Substitutions in an antibody Fv modelled against a helix-turn-helix regulator

The target was a helix-turn-helix transcriptional regulator from Arthrobacter.

Target sequence: MNENETPQKPAAVKVLTRSEVASILGIAPKTLANWHSTGIGPPAMRLHGLVRYDEADFIAWYKACKAAS

Starting Fv, numbered sequentially along each chain: VH: EVQLVESGGGLVKPGGSLKLSCAASGFTFSLFPMSWVRQTPEKRLEWVAMISYNGSKTYYPDSVKGRFTISRDNAKNTLYLQMSSLRSEDTAMYYCARFLPFLGFDYWGQGTLVTVSA VL: DIQMTQSPASQSASLGESVTITCLASQTVNNKLAWYQQKPGKSPQLLIYAADQLADGVPSRFSGSGSGTKFSFKISSLQAEDFVSYYCQQYYNLPFTFGGGTKLEIK

Modelled complex:
Amino acid sequence: MNENETPQKPAAVKVLTRSEVASILGIAPKTLANWHSTGIGPPAMRLHGLVRYDEADFIAWYKACKAAS
Amino acid sequence: EVQLVESGGGLVKPGGSLKLSCAASGFTFSLFPMSWVRQTPEKRLEWVAMISYNGSKTYYPDSVKGRFTISRDNAKNTLYLQMSSLRSEDTAMYYCARFLPFLGFDYWGQGTLVTVSA
Amino acid sequence: DIQMTQSPASQSASLGESVTITCLASQTVNNKLAWYQQKPGKSPQLLIYAADQLADGVPSRFSGSGSGTKFSFKISSLQAEDFVSYYCQQYYNLPFTFGGGTKLEIK
């Protein structure tokens, strides 16, 4: 069946918490919070006042970090 | 391949204004903080502006604060530097650079020359 | 502001020798210290990040060490293309600051 013939559902959006991103990056959650507040870290969003990270955007950002190594 | 191409440099008199542009390609521009870094005729490097990935936060050293404005248009993959009240000490090659907190400035453009002279 | 003091400002050496360049930070930058190479007429290029990690594609004759306030950059077995300029830079705190540079010249 062609994907174009099926009603397109929104892609499942997986968001990561600050703790999860900090763990993946191997940094303290406080370090990640400082990056968020200064705008230098991986792209983030607020959901109901909480900081969250879109998994696809985070992975694209993280791949740039790994390509340098 | 990541490319950053600056433009808009030139000769301007003290007190004048100039707007620099940086066209980005080869990466998802909207995910990354960006900076302007300048190199003086004496070859000293100086960071002069940083902007967050979505444009919501900007940062400047005291030497340019109030005179320079960094901005970005993520739909056009373009970074800007508006310079005003230019002084002779602003004469430099201006580089556009991508920032990553693990790496520092991992990609730089080729630069655009700004000369401030009477 | 964190002041970066880079030494020496210039250094002469012969092909095949090794050289070491030093950067001192006025306060800790942890490991957030980068080294850049700049060839004449070109922009800086990242060589070392996080004090001691080689950027992708950088030859193994380049190395970095240190943490906190004192950092070293070493080139082993100097090649002709290495006689250019080098800069350290801290990216721990804004404003980000650079060392004054080292020009490496062939004897």
């Amino acid at each position: 069946m062609n994907e174009n013939e099926t009603p397109q559902k929104p892609a499942a959006v997986k968001v990561l918490t600050r703790s999860e991103v900090a763990s993946i990056l191997g940094i303290a959650p406080k370090t990640l919070a400082n990056w968020h507040s200064t705008g230098i870290g991986p792209p983030a969003m607020r959901l109901h006042g909480l900081v969250r990270y879109d998994e696809a955007d985070f992975i694209a950002w993280y791949k740039a970090c790994k390509a340098a190594s | 391949e990541v490319q950053l191409v600056e433009s808009g440099g030139g000769l301007v008199k003290p007190g004048g204004s100039l707007k620099l542009s940086c066209a980005a390609s080869g990466f998802t521009f909207s995910l990354f903080p960006m900076s302007w870094v300048r190199q003086t005729p004496e070859k000293r490097l100086e960071w002069v502006a940083m902007i967050s990935y979505n444009g919501s936060k900007t940062y400047y050293p005291d030497s340019v604060k109030g005179r320079f404005t960094i901005s970005r248009d993520n739909a056009k993959n373009t970074l800007y530097l508006q310079m005003s009240s230019l002084r002779s000490e602003d004469t430099a090659m201006y580089y556009c650079a991508r920032f990553l907190p693990f790496l520092g400035f991992d990609y730089w453009g080729q630069g655009t020359l700004v000369t401030v002279s009477a | 502001d964190i002041q970066m003091t880079q030494s020496p400002a210039s250094q002469s050496a012969s092909l095949g020798e090794s050289v070491t360049i030093t950067c001192l930070a006025s306060q800790t930058v942890n490991n957030k210290l980068a080294w850049y190479q700049q060839k004449p007429g070109k922009s800086p290029q990242l060589l070392i990040y996080a004090a001691d990690q080689l950027a992708d594609g950088v030859p193994s004759r380049f190395s970095g060490s240190g943490s906190g306030t004192k950092f070293s950059f070493k080139i082993s077995s100097l090649q002709a293309e290495d006689f250019v300029s080098y800069y350290c830079q801290q990216y721990y705190n804004l404003p980000f600051t650079f060392g004054g540079g080292t020009k490496l010249e062939i004897k």

All structures and outcomes were computed rather than measured, with each change judged by a structure prediction model's score for the interface.

Design 1 introduced VH P101W and L103W, and the predicted effect was strongly negative. These CDR-H3 residues had packed against target W35, I40 and W61, and against A68, respectively. The variant could not be placed reliably, perhaps because two indole rings were too bulky.

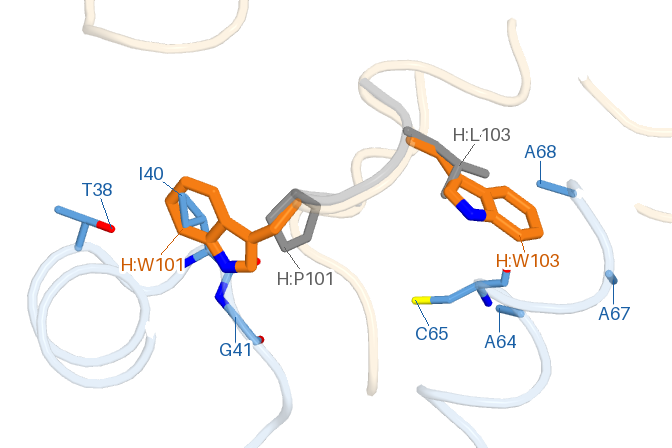
VH P101W and L103W overlaid on the earlier pose near target I40 and A68, with old side chains gray, new ones orange and target residues blue. These views use one predicted model apiece and draw its polar contacts as dashes; the description keeps to bonds found in a majority of the models.

Design 2 combined VH Y59D with VL A55V and was superior by the score, becoming the running best. In CDR-H2, D59 gave up the tyrosine's packing and backbone hydrogen bond with target T38, while V55 in CDR-L2 still only grazed target A68. VH M50, Y53 and K57 gained packing on target I40, A44 and G39, respectively, although VH P101 lost I40 and VL D56 lost its packing on A68. A better fit along the target loop may explain the gain, but neither substitution was isolated.

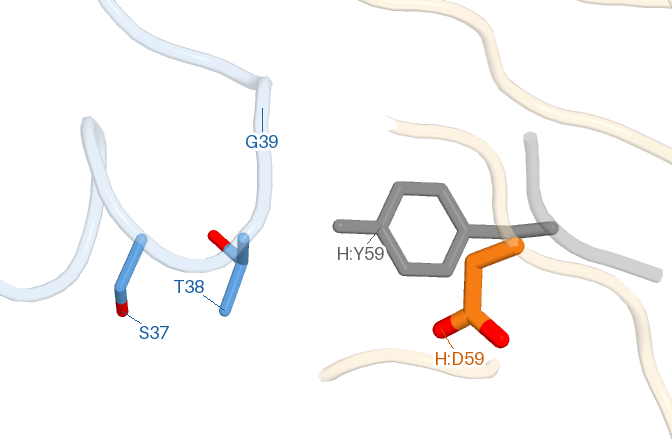
VH Y59D beside target S37, T38 and G39.

Design 3 added VH L31N, L100I and F102V to the running best and was far less likely to bind, by the model. L31 in CDR-H1 had rested on target P43, D57 and A60. In CDR-H3, L100 had covered target W61 and C65, and F102 had reached L25, I27, W35 and C65. No dependable pose emerged, possibly because polar or β-branched side chains fitted these largely nonpolar sites poorly.

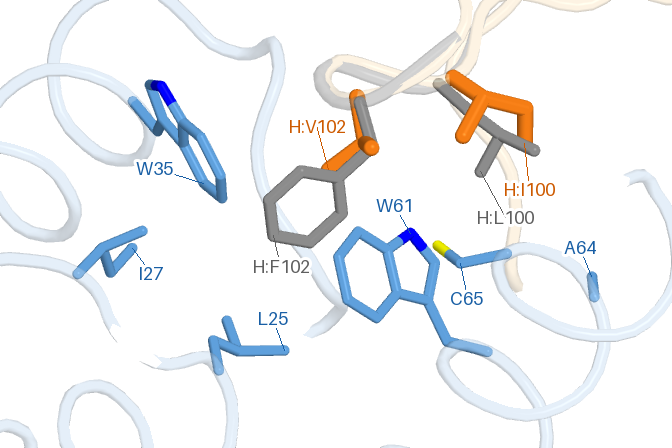
VH F102V and L100I overlaid on the earlier pose near target W35, W61 and C65.

In design 4, VH F32Y and D106S with VL L94I were expected to hurt greatly. Only F32, in CDR-H1, had made substantial contact, with target W61 and A64. A hydroxyl may be unwelcome on that nonpolar helix face, but the uncertain pose left the cause open.

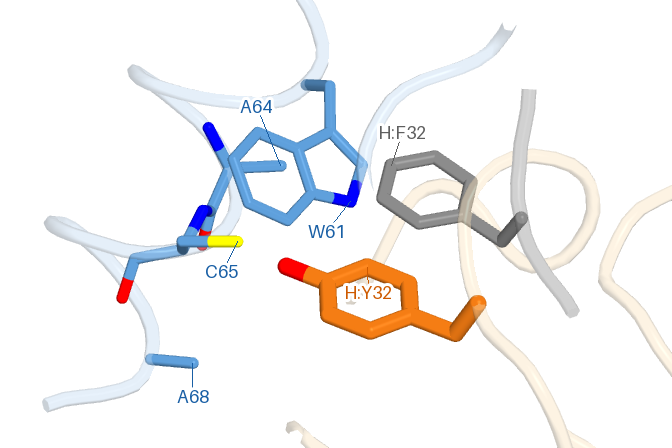
VH F32Y near target W61 and A64.

VH L31M alone, in design 5, was far inferior by the score. Methionine kept the contacts with target P43, D57 and A60, and only the packing of VH Y53 on target A44 disappeared. The contacts did not explain so large a drop.

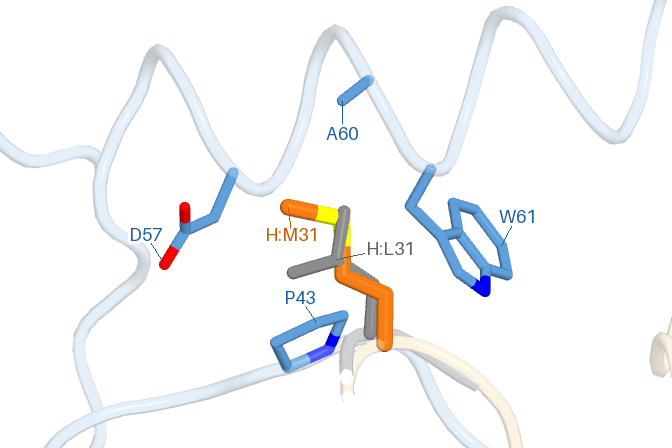
VH L31M with target P43, D57, A60 and W61.

Design 6 carried VH P33Y, I51V and Y53P, with a strongly negative predicted effect. P33 in CDR-H1 had packed on target I40, while I51 had only brushed G39. Y53 in CDR-H2 had lain on target P43 and A44 and hydrogen-bonded to the A44 backbone. The complex was no longer well defined, plausibly through crowding at position 33 or loss of the ring at 53.

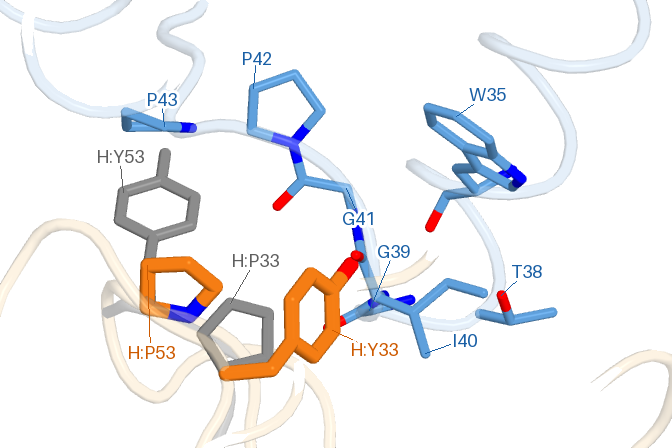
VH P33Y and Y53P overlaid on the earlier pose along target G39 to P43.

With VH S52T, design 7 was much less likely to bind, by the model. This CDR-H2 serine had sat against target G39, and the variant had no reliable pose. Glycine lets a partner approach the backbone closely, so even one extra methyl group may have been too much.

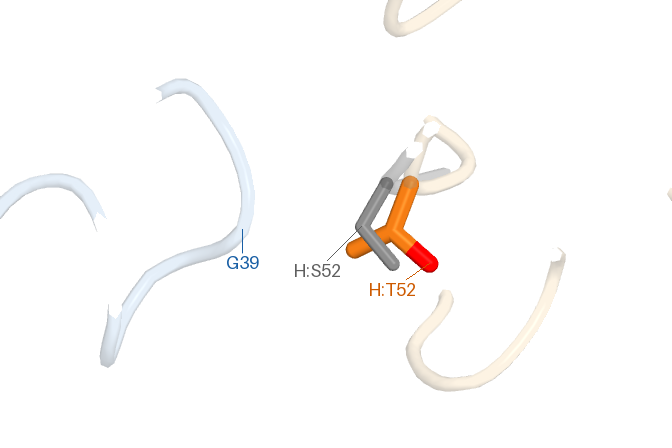
VH S52T next to target G39.

Design 8 tested VH Y53V, which was expected to hurt severely. The model found no convincing placement. Valine has neither a ring to cover target P43 nor a side-chain group able to hydrogen-bond to A44, suggesting that the tyrosine anchored CDR-H2.

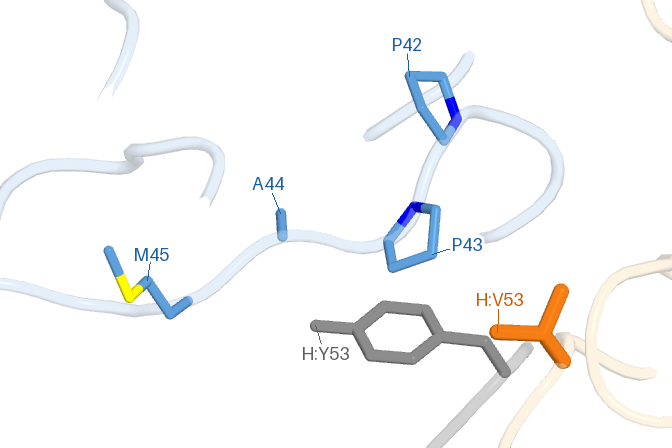
VH Y53V facing target P42 to M45.

Design 9 brought together VH F102E, VL D56F and VL F96L and proved far inferior by the score. VL D56 had packed on target S69, and VL F96 in CDR-L3 had just reached I40. The pose became uncertain. A charge in the hydrophobic patch of target L25, I27 and W35 was a plausible cause, though it was not tested alone.

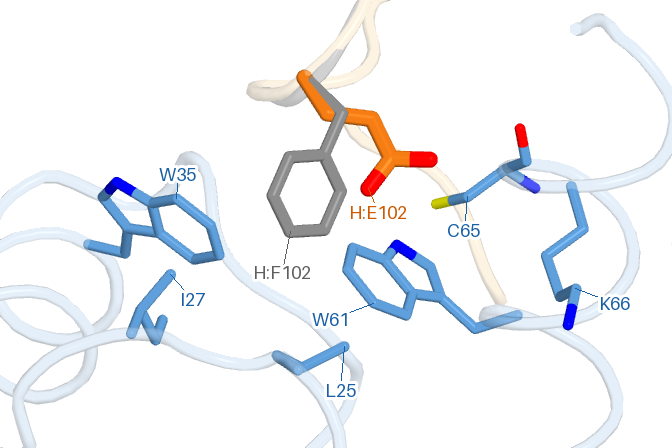
VH F102E overlaid on the earlier pose near target L25, I27 and W35.

For VH P101L, in design 10, the predicted effect was large and negative. Leucine kept target W35 and W61 and added I40, while VH F102 gained W61. However, VH L31, M50 and L100 lost target A60, I40 and W61, respectively. The larger, less constrained residue may have disturbed the shape of CDR-H3 and its neighbours' fit.

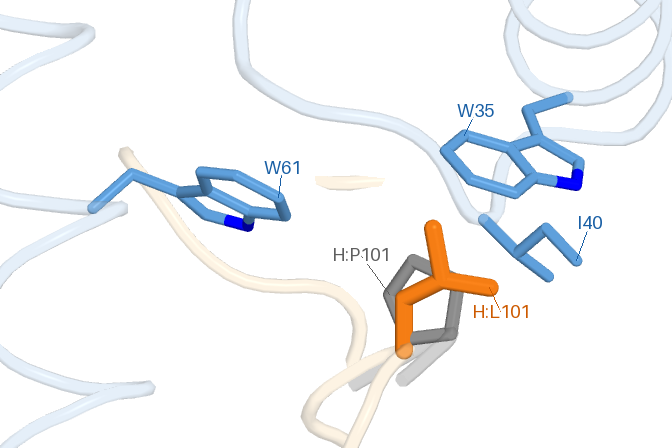
VH P101L among target W35, I40 and W61.

Design 11 made the substitution VH P33A, was more likely to bind, by the model, and became the running best. Where proline had packed on target I40, alanine only skimmed G39 and I40, and VH L31 lost target A60. Contacts therefore did not explain the gain, although a smaller residue may have left more room for the target loop.

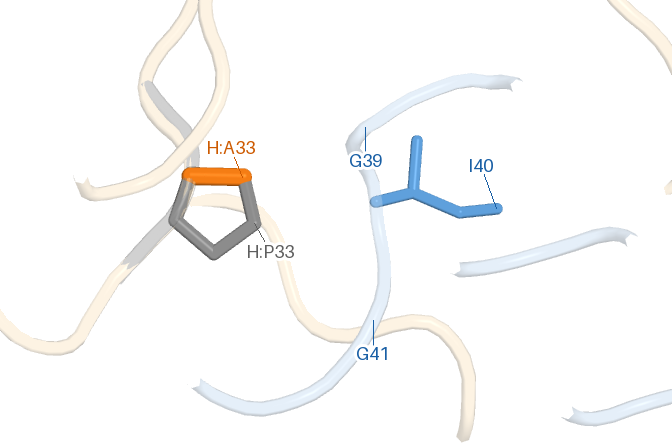
VH P33A beside target G39, I40 and G41.

In design 12, VH F102L with VL D56Q and F96Y had a positive predicted effect, and all three were carried forward. L102 kept target W35 and C65 but no longer reached L25 or I27. Q56 retained the backbone-to-backbone hydrogen bond with target A68, and Y96 still grazed I40. VH Y53 lost packing on target A44, and VL Y49 lost S69. Removing a negative charge near the target's C-terminus may have helped, but the contacts offered no clear reason.

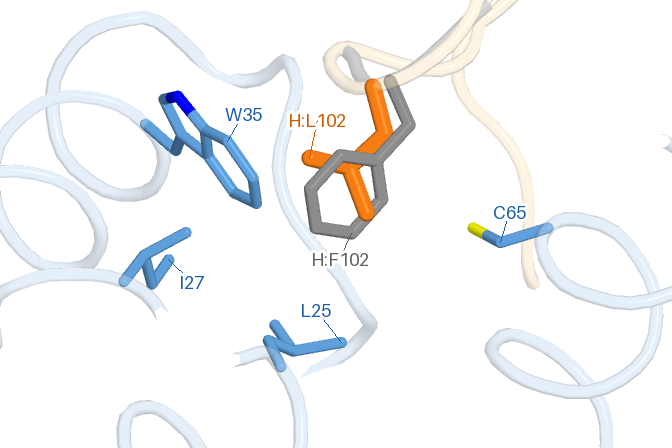
VH F102L with target L25, I27, W35 and C65.

Design 13 applied VH F99Y, VH P101Y and the reversion VL V55A to this new running best, and they were expected to hurt badly. F99 in CDR-H3 had packed on target I40, and P101 on W35, I40 and W61. No trustworthy pose resulted, consistent with the earlier enlargements of P101, although the other substitutions may have contributed.

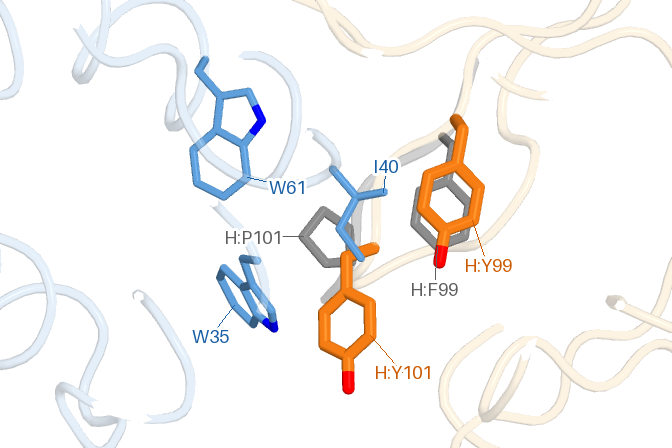
VH P101Y and F99Y near target W35, I40 and W61.

VL L54F and L94F left design 14 about level by the score and were not kept. F54 in CDR-L2 brushed target S69 as well as A68, F94 in CDR-L3 came within light contact of T38 and I40, and VL Y49 lost A68. Both rings apparently lay too far out to add useful packing.

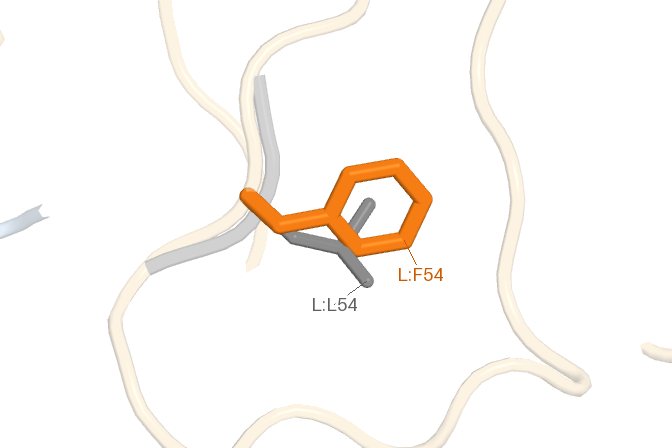
VL L54F, with no target residue close enough to be drawn.

Design 15 paired VH F32L with F99Y and was far less likely to bind, by the model. Leucine made only glancing contact with target W61 and A64, where phenylalanine had packed. Y99 stayed on target I40, and VL Y49 shifted from target A68 to S69. Weaker coverage of W61 was a likely contributor, though F99Y could not be excluded.

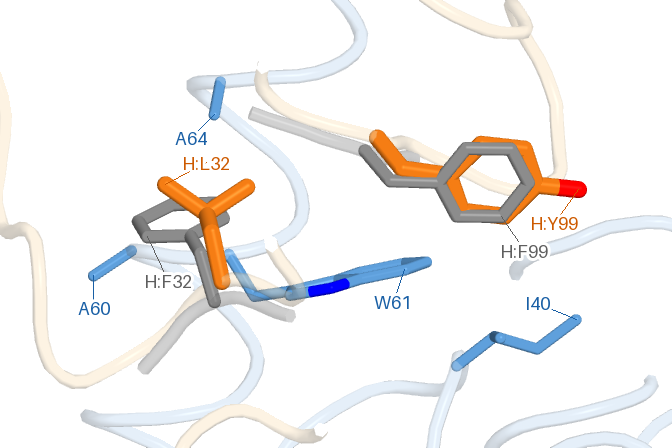
VH F32L and F99Y with target I40, A60, W61 and A64.

Design 16, with VH Y53W and L103Y, was inferior by the score. W53 packed on target P43 and A44 but lacked the hydrogen bond to A44. Y103 kept target C65 and A68, added S69 and hydrogen-bonded to the C65 backbone, while VH L100 lost target A64 and VH L102 lost C65. The new contacts apparently did not offset the lost ones.

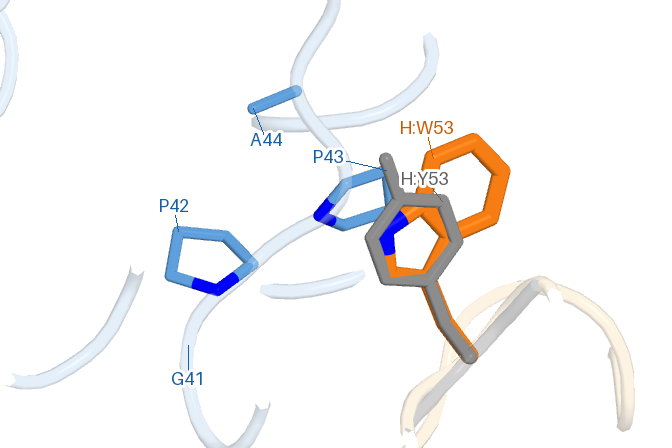
VH Y53W along target G41 to A44.

The predicted effect of VH S52V, VH L100T and VL Y49T in design 17 was sharply negative. V52 remained on target G39, T100 kept W61 and C65 but lost A64, and framework T49 no longer reached A68. Despite some new packing elsewhere, VH M50 and K57 lost target I40 and G39, and the hydrogen bond from VL Q56 to target A68 disappeared. The Fv seemed to have loosened at both the loop and the C-terminal helix.

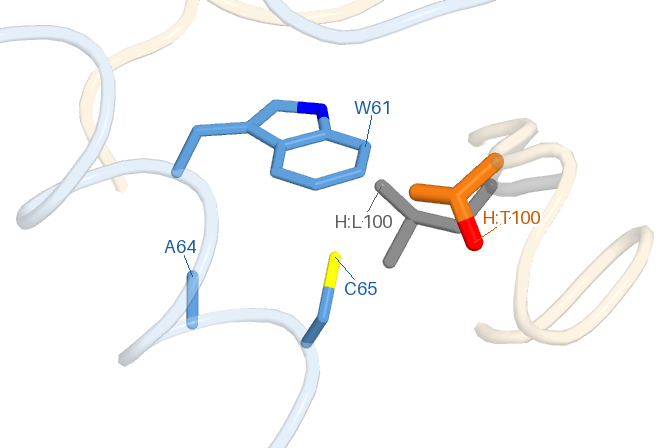
VH L100T against target W61, A64 and C65.

Design 18 contained VH Y53R, L100V and the reversion L102F, which together were expected to hurt greatly. The pose was unreliable. Arginine removed the ring from target P43, and valine shortened the side chain covering W61, A64 and C65, either of which could have mattered. Phenylalanine at 102 had been accommodated earlier, making it a less likely cause.

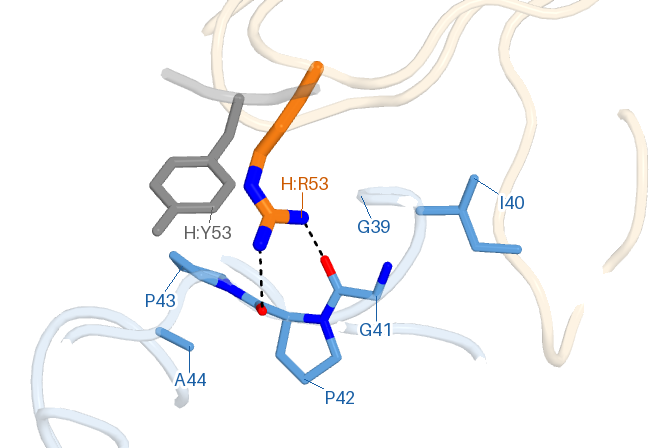
VH Y53R near target G39 to A44.

The best overall was design 12, carrying VH P33A, Y59D and F102L and VL A55V, D56Q and F96Y. It was far superior to the start by the score, and its interface was predicted with confidence.

Final sequence: VH: EVQLVESGGGLVKPGGSLKLSCAASGFTFSLFAMSWVRQTPEKRLEWVAMISYNGSKTDYPDSVKGRFTISRDNAKNTLYLQMSSLRSEDTAMYYCARFLPLLGFDYWGQGTLVTVSA VL: DIQMTQSPASQSASLGESVTITCLASQTVNNKLAWYQQKPGKSPQLLIYAADQLVQGVPSRFSGSGSGTKFSFKISSLQAEDFVSYYCQQYYNLPYTFGGGTKLEIK

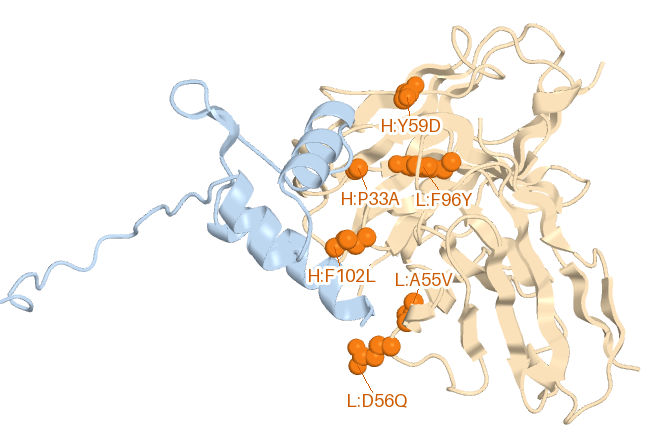
The final complex, with the target pale blue, the Fv pale orange and side chains differing from the start as orange spheres.

The predictions favored a mostly hydrophobic VH surface over target W35, W61, A64, C65 and A68, formed by F32, L100, P101, leucine or phenylalanine at 102, and L103. Along the target loop from G39 to A44, they favored small residues at VH 33 and 52, nonpolar M50 and F99 on target I40, L31 on target P43, and a tyrosine at VH 53 that both covered P43 and hydrogen-bonded to A44. At the edges, VH K57 bonded to the backbone of target S37, while VL Y49 and the backbone of VL Q56 held target A68.

The substitutions most clearly disfavored, because each was tested alone, were VH L31M, S52T, Y53V and P101L. Combined designs also argued against other bulky residues at VH 101, β-branched residues at VH 100, charge at VH 102, and replacing VH F32 or F99. Extra contacts were not enough in themselves, and the model appeared to prefer a close, uncrowded fit.